# Mutational analysis of a nanobody against a bacterial cupin domain

The surface covered by the nanobody comprised several β-strands and adjoining loops of a bacterial cupin type-2 domain-containing protein. It included a pocket lined with aliphatic side chains and histidines, bordered by prolines and polar residues.

Target sequence: MDHKHSTPTHQALDVAPFGARLSAAHSSVLFKAEDLEVIRVVLRHGQTLPPHRVPGSVSLQCLEGRLEVMIGQTVHELSAKQLIHLPANMPHAVRALEDSSAIATIVLCSA

Starting nanobody: QVQLQESGGGLVQAGGSLRLSCAASGTTIEDNAVGWYRQAPGKEREFVATISGDGITRYADSVKGRFTISRDNAKNTVYLQMNSLKPEDTAVYYCAVFILSPDSPWLFNTYWGQGTQVTVSS

Co-folded model of the target and the binder:
Amino acid sequence: MDHKHSTPTHQALDVAPFGARLSAAHSSVLFKAEDLEVIRVVLRHGQTLPPHRVPGSVSLQCLEGRLEVMIGQTVHELSAKQLIHLPANMPHAVRALEDSSAIATIVLCSA
Amino acid sequence: QVQLQESGGGLVQAGGSLRLSCAASGTTIEDNAVGWYRQAPGKEREFVATISGDGITRYADSVKGRFTISRDNAKNTVYLQMNSLKPEDTAVYYCAVFILSPDSPWLFNTYWGQGTQVTVSS
Repeated sequence: MDHKHSTPTHQALDVAPFGARLSAAHSSVLFKAEDLEVIRVVLRHGQTLPPHRVPGSVSLQCLEGRLEVMIGQTVHELSAKQLIHLPANMPHAVRALEDSSAIATIVLCSA
Repeated sequence: QVQLQESGGGLVQAGGSLRLSCAASGTTIEDNAVGWYRQAPGKEREFVATISGDGITRYADSVKGRFTISRDNAKNTVYLQMNSLKPEDTAVYYCAVFILSPDSPWLFNTYWGQGTQVTVSS
């Protein structure tokens, strides 16, 4: 039991940009509830998330760096302080145009 | 254990064609996104092409119209048809499979092959 180092979902989490620490940072699940998951996403320059779809909506908020986001056939650029909605079941992909971190908030659909 | 093995590279004259293959074992490529990346000496590995589990393709601007990604799920193999090759296409080509992490519907574990050399002479 004591080997689990989880952050309870009701505690405030620090999501400030990593800044100089970005080079050593990795993606992680910040928390997961029954209806919502929040992920800190880290992508290195040129790294991609492949085209895929999820059954729930995603809010993607860029915290630092610059991301290319493909939604359907349209390409968008997402810079720090911007967010974009990825609709449920719509294919999307992401490519880091520079080292980046972002917050992805994912609606979890109950079947 | 997921393993990927590329083949089909070699030396080719500019304007020529090559077909790369990537055989997967330890997982199926059906319903997973797969892709090709390349790395020239002294450069970072760069995106070339991907195909999603449901067939959506994406290409780097530098290869659009010349390269075609495809897959054969029965053979558990992904292909890259490279036409109209140029010296700047010279690189080691790597395939990748992106397998959804069991921990999140939005995170992927990426598995890489060992690479195959493509050399395009002028």

All structures and binding effects described here were predicted by computation rather than measured. Each design was made by mutating the best one so far, termed the incumbent. Mutations always refer to the binder, and numbering is sequential along each chain rather than following an antibody scheme.

## D54G

In the starting binder, D54 of CDR2 formed a salt bridge with target R53. Introducing D54G decreased the predicted affinity, and the mutation was discarded. The variant could not be placed reliably on the target. Removal of the charge pair was the likely cause, although glycine may also have loosened the loop.

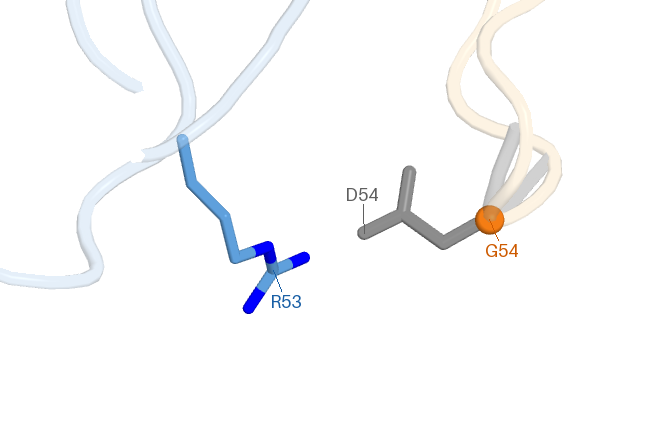
D54G beside target R53, with the old side chain in gray, the new residue in orange and the target in blue. Only one of the repeated predictions is pictured each time, with dashes for its possible hydrogen bonds; the description keeps to bonds found in a majority of the models.

## F108D

F108 in CDR3 lay against target P50 and H52. F108D was flagged for a large predicted loss of affinity and rejected. No dependable binding mode emerged. Proline and histidine rings both pack well with aromatic groups, whereas aspartate would offer little surface and be costly to strip of water.

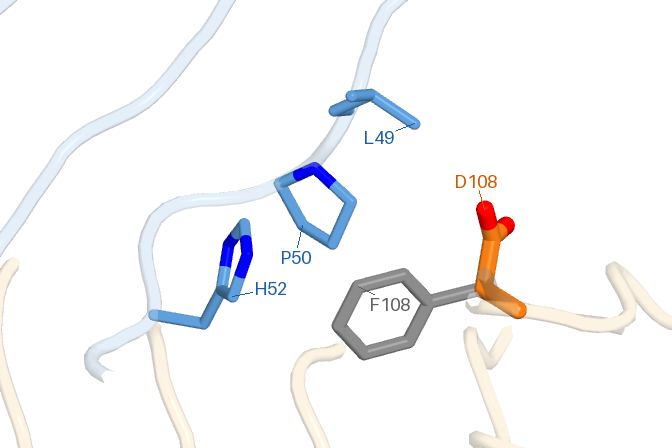
F108D, overlaid on the incumbent's pose, with target L49, P50 and H52.

## W106Q

W106 of CDR3 occupied the target pocket formed by V41, L49, H52, V58, L60, L86, H92, A104 and I106, hydrogen bonding to both histidines. When W106Q was made, predicted binding fell sharply, so tryptophan was retained. The variant's pose was uncertain. Glutamine can form hydrogen bonds, but it presumably could not replace the indole ring in so hydrophobic a cavity.

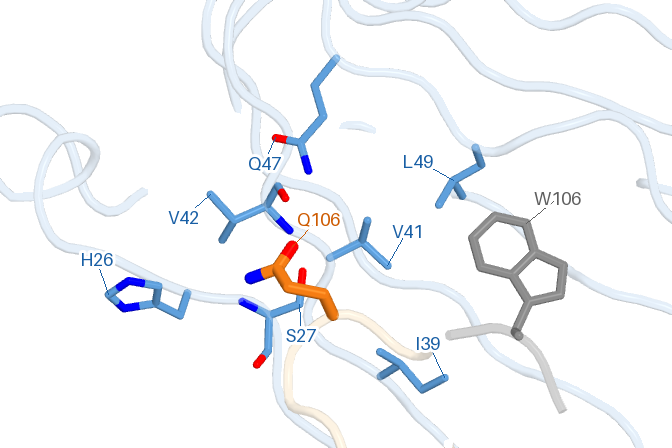
W106Q, overlaid on the incumbent's pose, with target residues including I39, V41 and L49.

## I56V

I56 in CDR2 rested on target P91. Introducing I56V left the predicted affinity essentially unchanged, and the incumbent stood. Valine touched target P51 as well as P91, and binder T50 also settled against P51. A slightly smaller branched side chain therefore appeared sufficient for this proline surface.

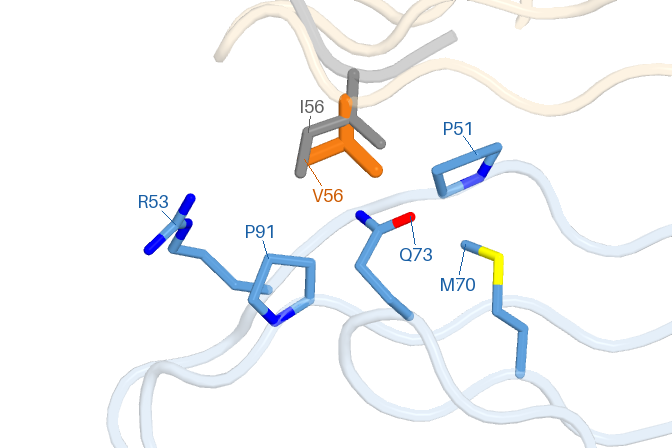
I56V among target P51, R53, M70 and P91.

## T50G

T50 in CDR2 only grazed target P51 in the incumbent. With T50G, the prediction pointed to a loss of affinity, and the mutation was not kept. No reliable complex was obtained. So marginal a contact did not explain the result; threonine may instead have helped to hold CDR2 in shape.

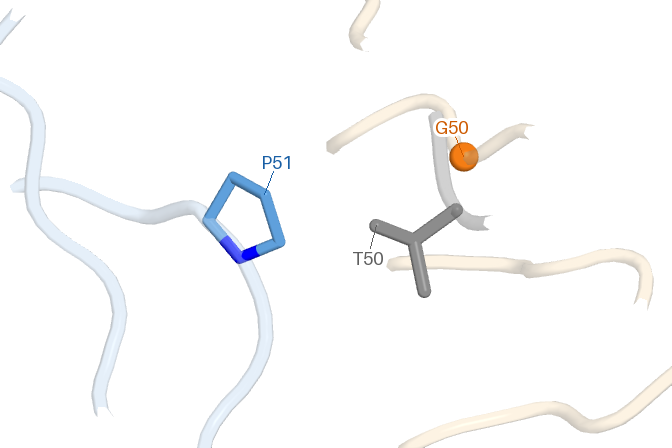
T50G next to target P51.

## L107T

L107 in CDR3 made hydrophobic contact with target I39. Making L107T greatly reduced modelled binding, and leucine stayed. The variant's contacts could not be assigned with confidence. Being shorter and more polar, threonine probably covered the target isoleucine poorly, and its β-branch may have disturbed the backbone beside binder W106.

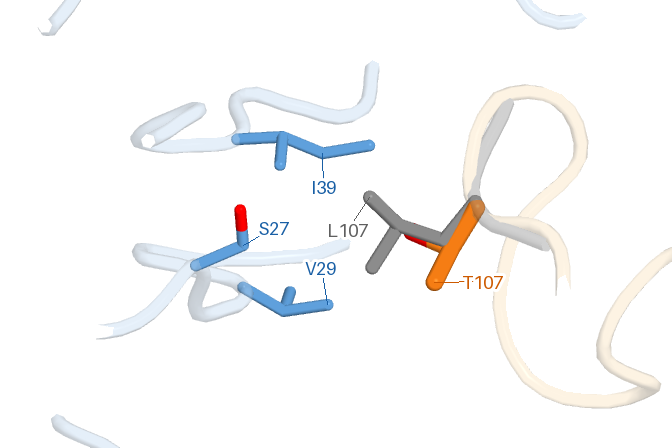
L107T with target S27, V29 and I39.

## F108T

This design placed threonine where binder F108 met target P50 and H52. Introducing F108T strongly decreased the predicted affinity, and the design was set aside. Its position on the target was unresolved. Since threonine is neutral, charge alone seemed unlikely to explain the earlier aspartate result; both mutations removed a broad nonpolar ring.

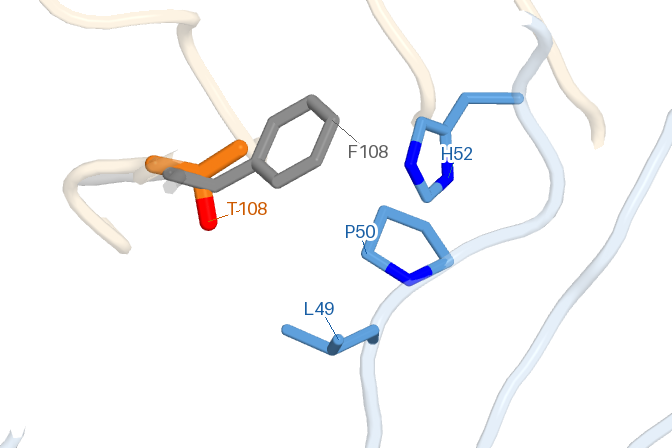
F108T, overlaid on the incumbent's pose, with target L49, P50 and H52.

## F98L and S104H

Two CDR3 residues changed together: F98, which lay against target P50, and S104, which hydrogen bonded to target E37. The pairing of F98L with S104H was flagged for lower predicted affinity, and neither was carried forward. No trustworthy pose was found. Leucine may have covered the proline less well, or histidine may have crowded the serine's site, but the effects could not be separated.

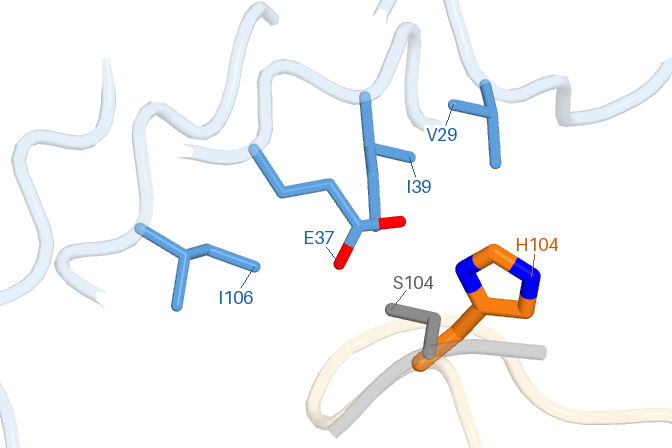
S104H with target V29, E37, I39 and I106.

## F108H

Histidine was next substituted for binder F108, the partner of target P50 and H52. When F108H was made, predicted binding dropped steeply, leaving the incumbent in place. The model gave no settled arrangement for the complex. Together with the aspartate and threonine designs, this suggested that the site needed the size and hydrophobicity of phenylalanine, which a smaller, polar ring could not supply.

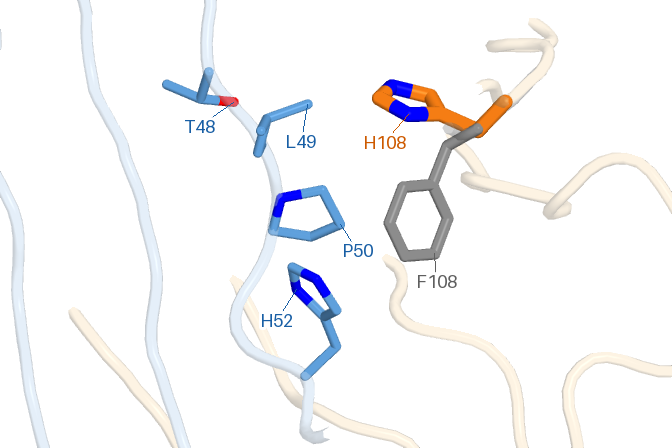
F108H, overlaid on the incumbent's pose, with target T48, L49, P50 and H52.

## T110E

T110, near the end of CDR3, had no persistent contact with the target. Introducing T110E increased the predicted affinity, and this design became the incumbent. E110 formed a hydrogen bond with target Q47. The longer side chain probably bridged a gap that threonine could not, presenting a carboxylate to the glutamine amide.

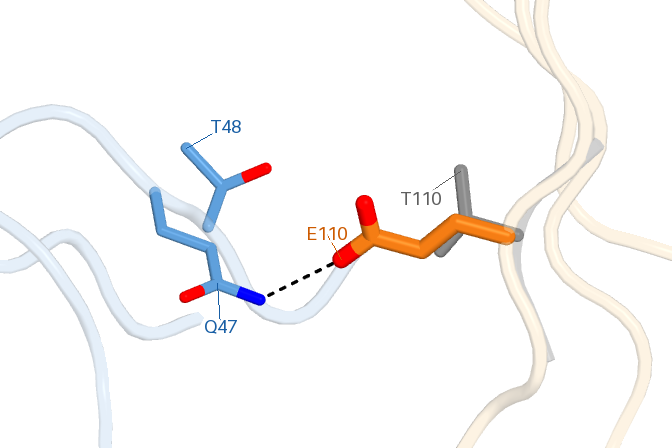
T110E with target Q47 and T48.

## S104Y

With T110E in place, the next mutation replaced binder S104, the hydrogen-bond partner of target E37. For S104Y, the prediction signalled a large loss of affinity, and serine was kept. The variant lacked a well-defined pose. Tyrosine carries its hydroxyl much farther from the backbone, on a ring that probably did not fit. Limited space would also be consistent with the earlier design containing S104H.

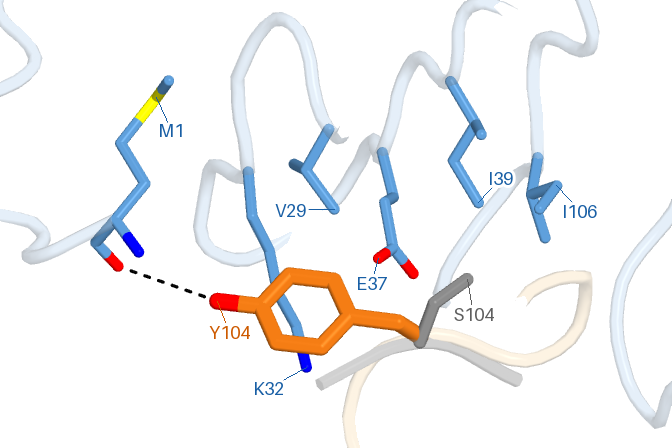
S104Y with target V29, K32, E37, I39 and I106.

## P105H

In the incumbent, P105 of CDR3 contacted target I106. When P105H was made, predicted binding stayed about level, and the incumbent was unchanged. H105 hydrogen bonded to target E37 through both backbone and side chain and touched target P55 and L108, while binder L107 reached target S27. However, binder W106 lost contact with target V58, L86 and H92. Replacing proline freed a backbone NH for bonding, but poorer seating of the tryptophan may have offset the gain.

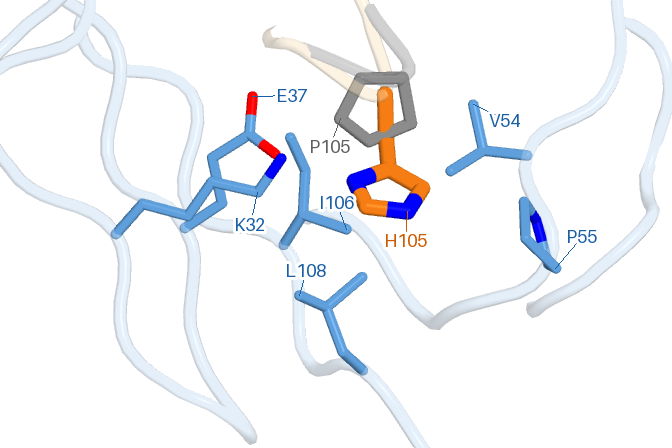
P105H with target E37, P55, I106 and L108.

## F98R

Binder F98, which covered target P50, was now mutated alone. Introducing F98R greatly decreased the predicted affinity, and the mutation was dropped. No credible placement resulted. A flexible, charged side chain was presumably a poor substitute for an aromatic face against proline.

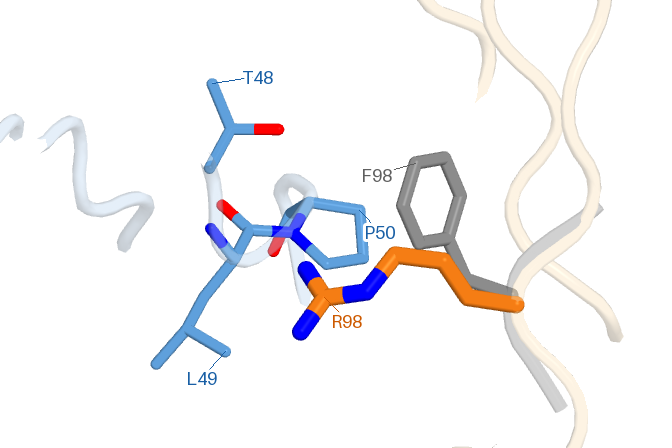
F98R, overlaid on the incumbent's pose, with target T48, L49 and P50.

## R58Y

R58 of CDR2 contacted target M70 in the incumbent; in the starting model it had also paired with target E68 and lain near the like charge of target R95. R58Y was flagged for a predicted gain in affinity and joined T110E in the new incumbent. Y58 lay against target P51, M70 and A93 and hydrogen bonded to the backbone of target G72. Tyrosine appeared to suit this site by covering a nonpolar patch with its ring while its hydroxyl reached the main chain.

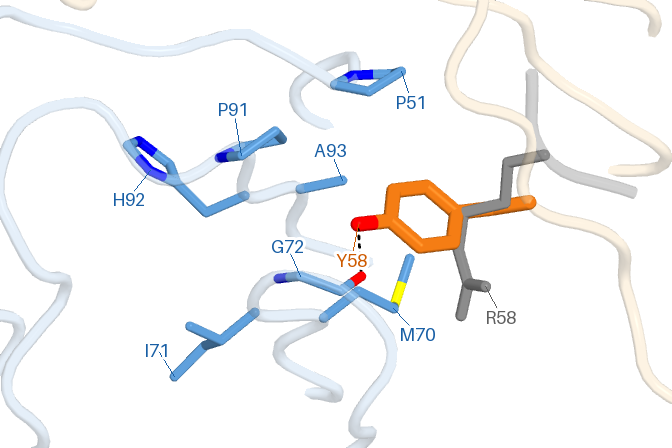
R58Y with target P51, M70, G72 and A93.

## Y58L

The newly installed Y58, which engaged target P51, M70, G72 and A93, was then exchanged for leucine. Making Y58L lowered modelled binding, so tyrosine remained. L58 still touched target P51 and M70 but lost the A93 contact and the hydrogen bond to G72. Hydrophobicity alone thus seemed insufficient, although the value of the ring could not be distinguished from that of the hydroxyl.

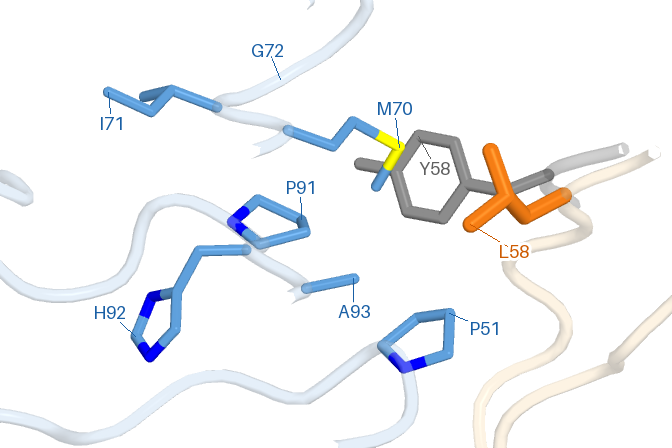
Y58L with target P51, M70, G72 and A93.

## S101R and P105H

In CDR3, S101 made no consistent target contact, and P105 lay against target I106. Introducing S101R and P105H together increased the predicted affinity, and both entered the incumbent. R101 only brushed target S27. H105 again bonded to target E37 through backbone and side chain and touched target L108. Binder L107 gained contacts with target S27 and S28, while W106 lost only target L86.

The bonds to E37 may therefore have come at less cost to the pocket than with P105H alone. However, S101R was never tested singly and R58Y had been adopted in the interim, so the gain could be assigned only to the pair.

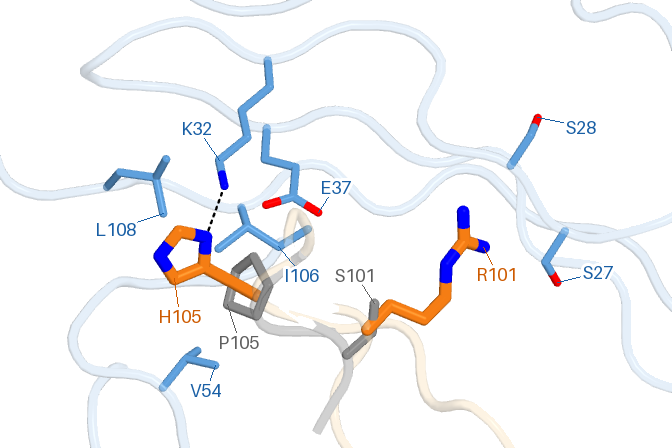
S101R and P105H with target S27, S28, E37, I106 and L108.

## S52G

S52 in CDR2 sat against target P51. For S52G, the prediction indicated no appreciable change in affinity, and the incumbent was retained. G52 kept only a glancing contact with the proline. The serine side chain probably contributed little, perhaps because binder T50 and Y58 also covered that residue.

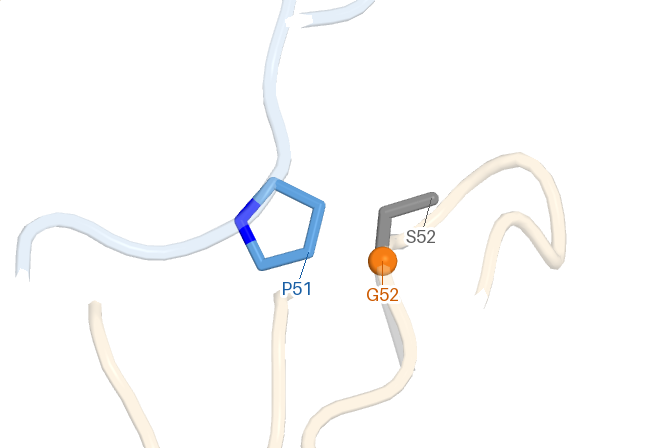
S52G next to target P51.

## The final design and the preferences of the target

The best design carried R58Y, S101R, P105H and T110E. It was predicted to bind far better than the starting nanobody, and its interface was modelled with confidence.

Final nanobody: QVQLQESGGGLVQAGGSLRLSCAASGTTIEDNAVGWYRQAPGKEREFVATISGDGITYYADSVKGRFTISRDNAKNTVYLQMNSLKPEDTAVYYCAVFILRPDSHWLFNEYWGQGTQVTVSS

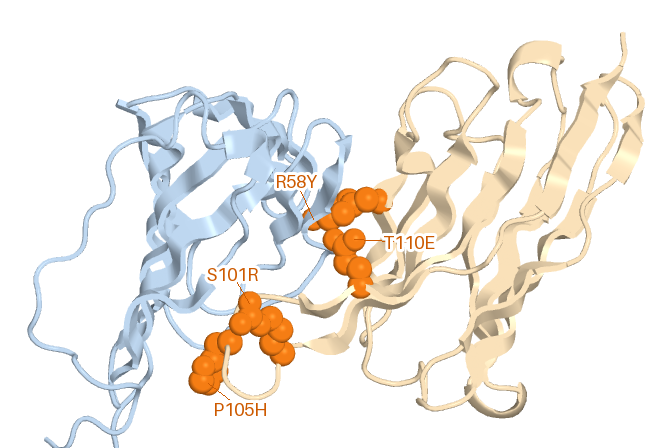
The final complex, with the target in pale blue, the binder in pale orange and the mutated side chains as orange spheres.

The predictions favored a hydrophobic core in CDR3: tryptophan at binder position 106 to fill the pocket, leucine at 107 against target I39, and phenylalanines at 98 and 108 around target P50. At its edges they favored aspartate at 54 for target R53, glutamate at 110 for target Q47, and tyrosine at 58 for the patch around target M70 and G72. Histidine at 105, bonded to target E37, was favored in combination with arginine at 101. Framework Y37 and E44 hydrogen bonded to target T48 and H45, respectively, but were never varied.

Valine at binder position 56 and glycine at 52 were tolerated without predicted benefit. The predictions argued against glycine at 50 or 54, a bulky ring in place of serine at 104, and polar or charged replacements at 98, 106, 107 and 108.